An arginine in a loop of the target, a DUF2623 family protein from Burkholderiaceae, meets varied chemistry in the starting nanobody: a phenylalanine rests on it, an aspartate pairs with its charge, and another arginine lies close by.

Target sequence: MTQRTNMATTLFEVGFQAGLDADEAPDAFDMSRYKQHYVLGFVVGRSIVESGQRASRMAGAAMAGELGARYSLPLDLLLVELEFSLEQKEKVRSSYEKITEGAKNG

Starting nanobody: QVQLQESGGGLVQAGGSLRLSCAASGNLLFVIGMGWYRQAPGKERELVAGITNDGSTKYADSVKGRFTISRDNAKNTVYLQMNSLKPEDTAVYYCAVFYRSDLTSPSRAIYWGQGTQVTVSS

The two are predicted to dock like this:
């Protein structure tokens, strides 16, 4: 734990705190000015908020996939940072692909 | 969303003591522990002490034997008793909460407050 806390000021950690604190998710244009690890942290923070609000880990996973796709995060990066159950990974993937398929068809 | 209320910082002479408090409120559903981090000027933020919901504790080597973390579960409040303070303990001390690791790696799911200044003069 001590070694891991030395990374608390990383872009991921800053984004994570912002994701927990935000009232709503910014649009993709506003998020595009941030570096990838900040955006990843933000998405993880939002997924935790959603999980708490819905009392559902699957709701958090769905949000992570949706936002990750909207913010153009690589799916493999999301799955590494959210990898604890196969079911959650599949929800992240399906929610991500729903957004990317919608954009392709639209 | 979690709200953290920190208190107890200040100026103290070397060898003295301080007690920090942090009350957590709001959405604690996925919180698995609380703790204290500190950041001195020009240095990276580091864990000082942590306590899990089941009462397990962890301390930075530099504070073992001098600092004690404790928890009042009824109030969702953690305390850091800091004894035998040294000038190198001077830092901003941040209350923090630890979230479940099943949504991220354990080392990265940490939320901390605004911080409270602790200054130890010689």
């Amino acid at each position: 734990m001590t070694q891991r806390t030395n990374m608390a000021t990383t872009l991921f950690e800053v984004g994570f705190q912002a994701g927990l604190d935000a009232d709503e998710a910014p649009d993709a244009f506003d998020m595009s000015r941030y570096k990838q690890h900040y955006v990843l942290g933000f998405v993880v923070g939002r997924s935790i908020v959603e999980s708490g609000q819905r009392a559902s880990r699957m709701a958090g996973a769905a949000m992570a996939g949706e936002l990750g796709a909207r913010y153009s995060l690589p799916l493999d990066l999301l799955l590494v940072e959210l990898e604890f159950s196969l079911e959650q990974k599949e929800k992240v993937r399906s929610s991500y692909e729903k957004i990317t398929e919608g954009a392709k068809n639209g | 969303q979690v709200q953290l209320q920190e208190s107890g910082g200040g100026l103290v002479q070397a060898g003295g003591s301080l007690r920090l408090s942090c009350a957590a409120s709001g959405n604690l559903l996925f919180v698995i522990g609380m703790g204290w981090y500190r950041q001195a000027p020009g240095k990276e933020r580091e864990l000082v002490a942590g306590i899990t919901n089941d009462g397990s504790t962890k301390y930075a080597d530099s504070v073992k034997g001098r600092f004690t973390i404790s928890r009042d579960n009824a109030k969702n409040t953690v305390y850091l008793q800091m004894n035998s303070l040294k000038p190198e303990d001077t830092a901003v001390y941040y209350c923090a909460v630890f979230y479940r690791s099943d949504l991220t790696s354990p080392s990265r799911a940490i939320y901390w407050g605004q911080g409270t200044q602790v200054t130890v003069s010689s």

All structures and binding outcomes here are computed predictions, not measurements. Numbering is sequential along each chain and follows no antibody scheme. Each step mutates the parent, the best binder so far, in its binding loops CDR1 and CDR3.

In CDR3, Asp102 forms a salt bridge with target Arg57, Leu103 contacts target Ile48, Ser105 grazes target Glu81, and Arg108 engages target Phe12 and Glu81. Are Asp102Glu, Leu103Phe, Ser105Thr and Arg108Ala together likely to hurt the interaction?

Result: Yes, they likely hurt it, and the parent stays. No reliable pose emerges; losing the charge pair with target Glu81 may contribute.

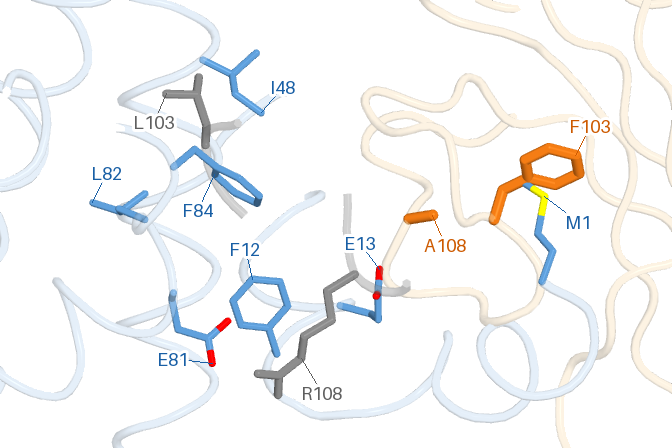
Arg108Ala and Leu103Phe overlaid on the parent's pose near target Phe12, Ile48 and Glu81, with old side chains gray, new ones orange and target residues blue. Only one of the repeated predictions is pictured each time, with dashes for its possible hydrogen bonds; the text follows the consensus of the predictions, so the two can differ.

Thr104 in CDR3 rests against Val44 in a target helix. Does Thr104Arg leave binding intact?

Result: Yes, and predicted binding improves greatly, making this the parent. Arg104 has no stable partner, but the binder shifts, and its Asn27 gains hydrogen bonds to target Ser51 and the Ile48 backbone. Perhaps a long, charged side chain fits poorly against valine and favors another pose.

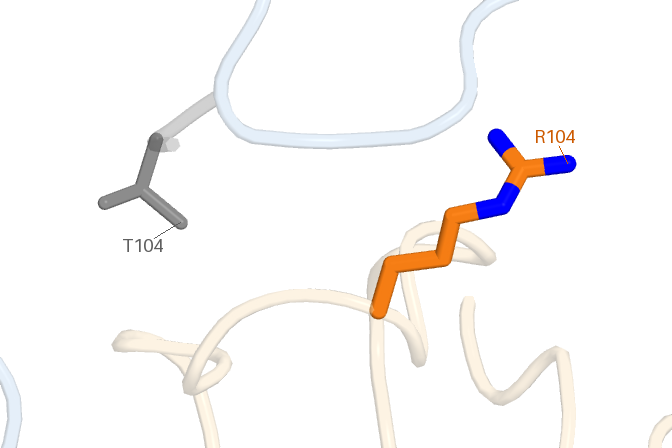
Thr104Arg with the binders superimposed and no target residue close enough to draw.

Phe30 in CDR1 contacts target Ser51, Arg57, Leu82 and Phe84. In CDR3, Tyr99 contacts target Phe16, Ile48 and Leu82, Arg108 pairs with target Glu81, and Tyr111 hydrogen-bonds to target Arg4. Is combining Phe30Leu, Tyr99Phe, Arg108Gly and Tyr111Gln a downgrade?

Result: Yes, a large predicted downgrade, with no dependable pose. Removing aromatic bulk and a salt bridge together may leave too little holding the loops down.

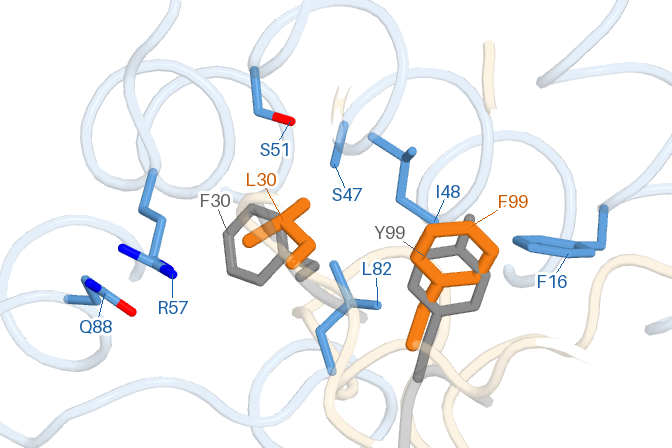
Phe30Leu and Tyr99Phe overlaid on the parent's pose near target Phe16, Ile48 and Arg57.

Ala109 in CDR3 sits against target Phe12 and Phe16, while Phe30 reaches target Leu82 and Phe84. Should Phe30Gln with Ala109Thr be prioritized?

Result: No, predicted binding falls sharply. Both add polarity beside hydrophobic residues, but without a trustworthy pose the cause remains open.

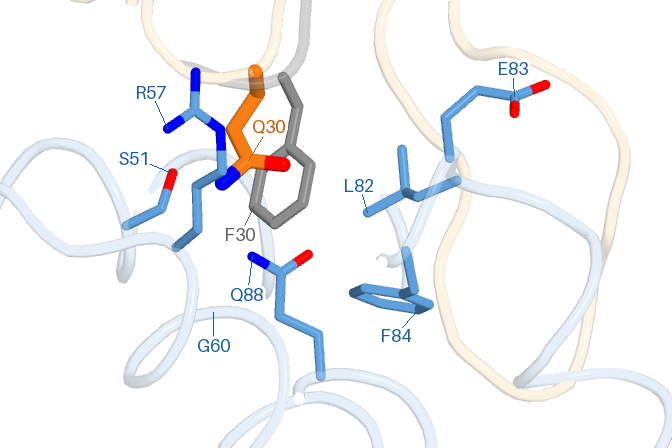
Phe30Gln overlaid on the parent's pose near target Ser51, Leu82 and Phe84.

Leu29 in CDR1 lies along target Ser51 and the Ala55 to Arg57 loop. In CDR3, Ser101 hydrogen-bonds to target Glu83, while Ser107 and Ile110 graze target Glu13 and Phe16, respectively. How do Leu29Val, Ser101Asp, Ser107Arg and Ile110Val affect binding?

Result: Very unfavorably: predicted binding suffers greatly, and the pose is uncertain. Repulsion between the new aspartate and target Glu83 is one possible cause.

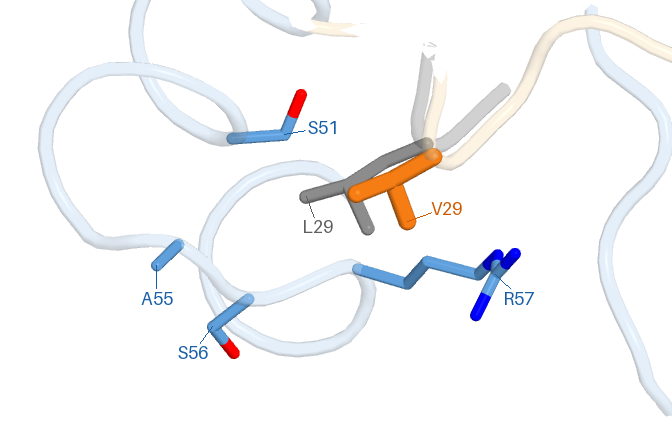
Leu29Val overlaid on the parent's pose near target Ser51, Ala55 and Arg57.

Arg108 lies on target Phe12 and pairs with target Glu81; Tyr111 leans on target Arg4. Is Arg108Lys with Tyr111Arg likely to hurt the interaction?

Result: Yes, it likely does. Lys108 keeps the salt bridge but leaves the phenylalanine, and Arg111 finds no lasting partner. The lost packing may outweigh contacts gained elsewhere.

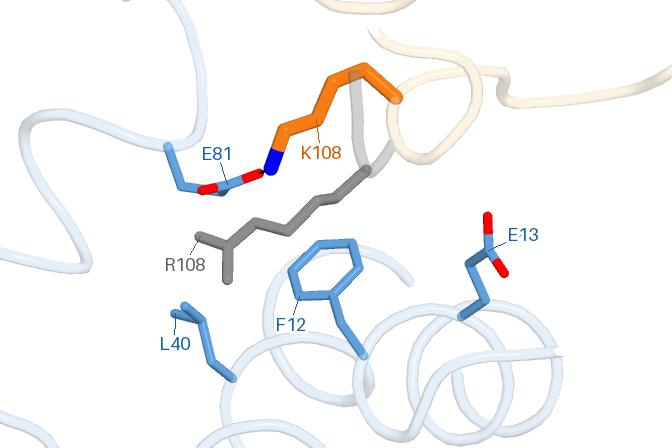
Arg108Lys beside target Phe12, Glu13 and Glu81.

Arg100 in CDR3 rests on target Glu81, and Tyr111 on target Arg4. Does Arg100Gln with Tyr111Arg leave binding intact?

Result: No, it impairs predicted binding. In a shifted pose, Gln100 hydrogen-bonds to target Glu81, but Arg111 is unengaged and binder Leu29 stops packing against target Arg57. These losses may exceed the gain.

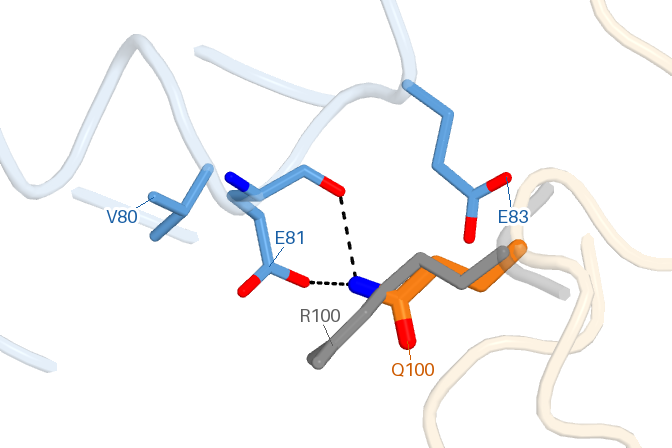
Arg100Gln beside target Val80, Glu81 and Glu83.

Tyr99 sits among target Phe16, Ile48 and Leu82, and Arg108 pairs with target Glu81. Should Tyr99Phe with Arg108Asn be considered a downgrade?

Result: Yes, a severe predicted downgrade, without a reliable pose. Short, neutral asparagine cannot form the salt bridge, though the missing tyrosine hydroxyl may also matter.

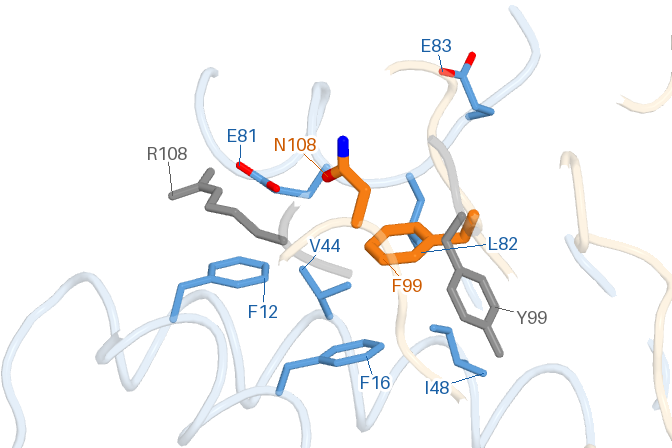
Tyr99Phe and Arg108Asn overlaid on the parent's pose near target Phe12, Phe16 and Glu81.

Arg100 still contacts target Glu81, and Tyr111 target Arg4. Does Arg100Leu with Tyr111Pro deserve priority?

Result: No, expected binding drops steeply, and no pose is convincing. Leucine removes a positive charge beside acidic residues, and proline may distort the binder's backbone.

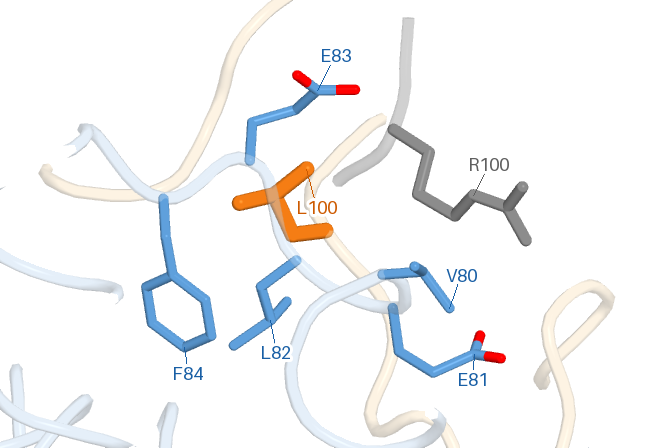
Arg100Leu overlaid on the parent's pose near target Glu81 and Glu83.

Binder Leu29, Ser101, Ala109 and Tyr111 touch target Arg57, Glu83, Phe12 and Arg4, respectively. What is the effect of Leu29Tyr, Ser101Ile, Ala109Pro and Tyr111Thr?

Result: Strongly unfavorable for predicted binding. The binder cannot be placed with confidence, perhaps because several separate contact points are disturbed at once.

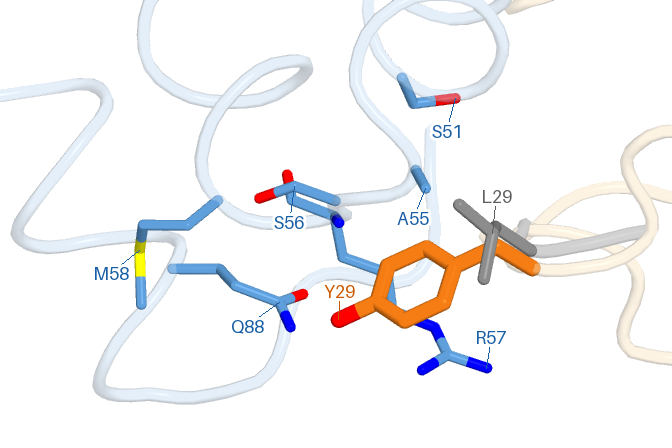
Leu29Tyr overlaid on the parent's pose near target Ala55, Ser56 and Arg57.

Phe30 contacts target Ser51, Arg57, Leu82 and Phe84, and Tyr111 hydrogen-bonds to target Arg4. Is Phe30Gln with Tyr111Arg likely to hurt the interaction?

Result: No, it is predicted to help, and this becomes the parent. The pose shifts: Gln30 lies against target Ile48 and Ser51, binder Tyr99 and Arg100 gain hydrogen bonds to target Glu81, and Arg111 has no consistent partner. Both mutations also appear in losing variants, so their value seems to depend on context.

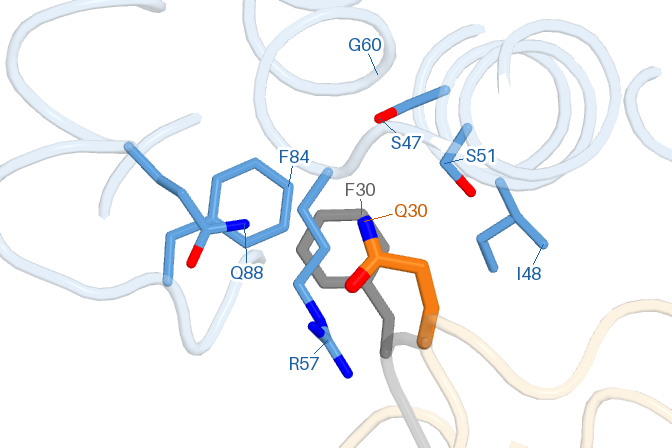
Phe30Gln beside target Ile48, Ser51 and Arg57.

Ile32 in CDR1 grazes target Glu83. In CDR3, Pro106 brushes target Glu13, Ala109 only skims target Phe16 and Gln17, and Arg108 holds target Phe12 and Glu81. Do Ile32Lys, Pro106Thr, Arg108Lys and Ala109Thr leave binding intact?

Result: Yes, and predicted binding improves, so all four enter the parent. With another shift, Lys108 keeps both partners and adds target Glu13, while Thr109 settles on target Phe12 and Phe16. Lys32 and Thr106 make little or no contact, and binder framework Arg45 regains target Met7 and Glu13. Closer packing along this helix may explain the gain, though no mutation is isolated.

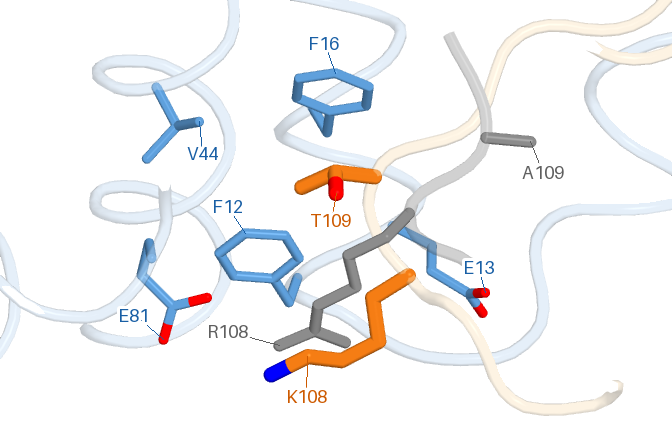
Arg108Lys and Ala109Thr beside target Phe12, Glu13, Phe16 and Glu81.

Leu29 makes a backbone hydrogen bond to target Arg57. Arg111, although near the positive target Arg4, now engages target Gln17 and Leu20 and forms a salt bridge with target Asp21. Is Leu29Tyr with Arg111Tyr a downgrade?

Result: Yes, a large predicted downgrade. Tyr29 leaves target Arg57 and bonds to the target's Ala55 backbone. Tyr111 hydrogen-bonds to target Arg4 and Asp21 but offers no charge pair. Either exchange could be costly.

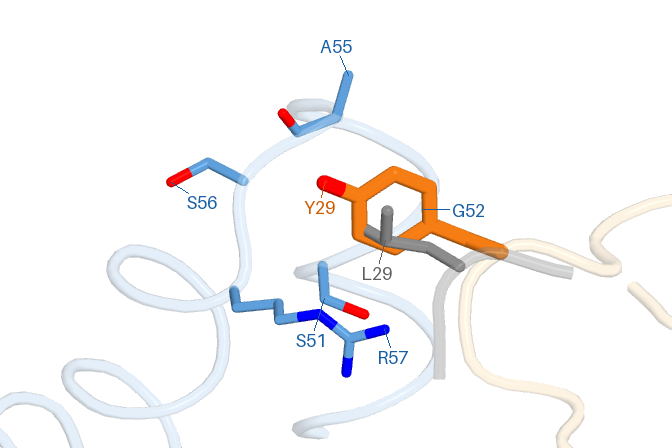
Leu29Tyr beside target Gly52, Ala55 and Arg57.

Leu29 fits against the target's Ala55 to Arg57 loop, and Arg111 pairs with target Asp21. Should Leu29Phe with Arg111Glu be prioritized?

Result: No, computed binding falls heavily, leaving no credible pose. Glutamate may repel target Asp21, and a rigid ring may fit the loop poorly.

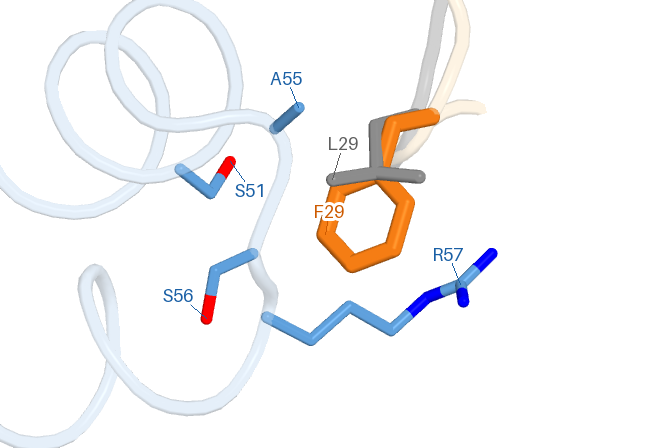
Leu29Phe overlaid on the parent's pose near target Ser51, Ala55 and Arg57.

Asn27 in CDR1 hydrogen-bonds to the backbone of target Ile48. How does Asn27Tyr affect binding?

Result: Neutrally: predicted binding is about the same, and the parent stays. Tyr27 lies against target Gly52 and Gln53, which may offset the lost hydrogen bond.

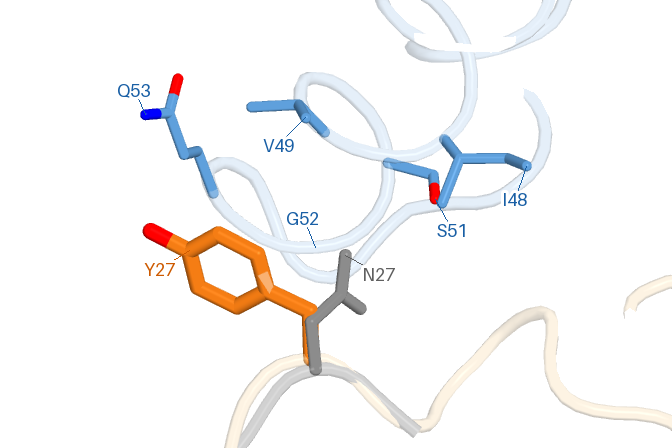
Asn27Tyr beside target Ile48, Gly52 and Gln53.

Leu29 bonds through its backbone to target Arg57, and Ser101 through both backbone and hydroxyl to target Glu83. Is Leu29Tyr with Ser101Phe likely to hurt the interaction?

Result: Yes, it likely hurts it. Both rings find packing, but Tyr29 trades its bond for one to target Ala55, and Phe101 keeps only the backbone bond. A carboxylate probably prefers a hydroxyl to a nonpolar ring, though either mutation could be responsible.

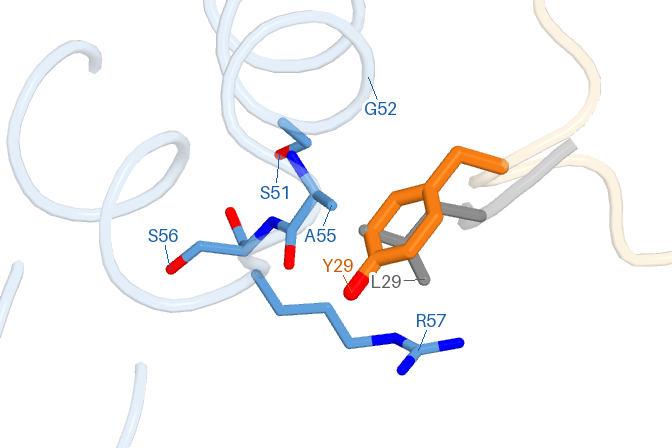
Leu29Tyr beside target Ser51, Ala55 and Arg57.

Arg111 hydrogen-bonds to target Gln17, rests on target Leu20 and pairs with target Asp21. Does Arg111Lys leave binding intact?

Result: No, it impairs predicted binding. Lys111 keeps the packing and salt bridge but loses target Gln17, suggesting that arginine's broad guanidinium group serves both polar partners better.

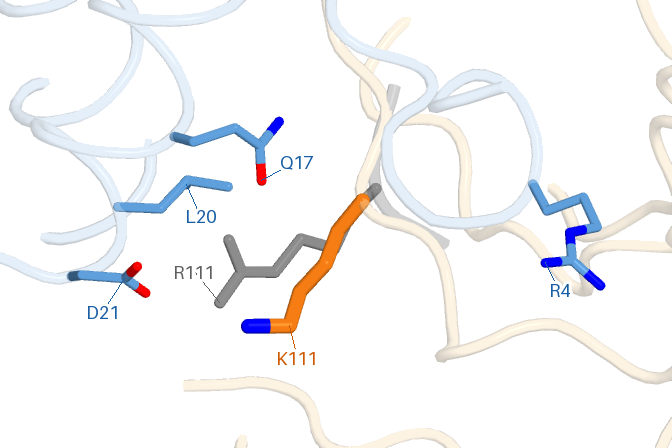
Arg111Lys beside target Arg4, Gln17, Leu20 and Asp21.

The best design carries Phe30Gln, Ile32Lys, Thr104Arg, Pro106Thr, Arg108Lys, Ala109Thr and Tyr111Arg. Its interface is confidently modelled, and it is predicted to bind far better than the start.

Final sequence: QVQLQESGGGLVQAGGSLRLSCAASGNLLQVKGMGWYRQAPGKERELVAGITNDGSTKYADSVKGRFTISRDNAKNTVYLQMNSLKPEDTAVYYCAVFYRSDLRSTSKTIRWGQGTQVTVSS

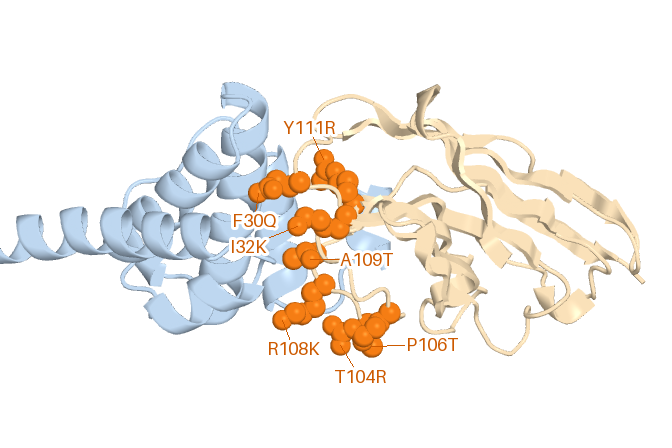
The whole final complex, with the target pale blue, the binder pale orange and side chains that differ from the start as orange spheres.

The predictions favor a CDR3 that covers the target's hydrophobic helical surface and satisfies the acids around it. Binder Tyr99 and Thr109 together cover target Phe12, Phe16 and Ile48. Lysine or arginine at 108 meets target Glu81, serine at 101 bonds to target Glu83, and in the final pose arginine at 111 suits target Gln17 and Asp21 better than lysine does. Arginine at 104 appears to help indirectly, through the pose.

In CDR1, they favor leucine at 29 against the target's Arg57 loop and, alongside binder Arg111, glutamine at 30; position 27 accepts asparagine or tyrosine. The binder's framework completes the interface, with Tyr37, Arg45, Tyr94 and Trp112 surrounding target Met7.

They disfavor variants with a neutral residue at 108, valine or an aromatic at 29, an acid at 111, or replacements for Tyr99, Arg100 or Ser101. Those changes all come with other mutations, so each warning is tentative, and a mutation that loses in one combination can belong to a better design in another.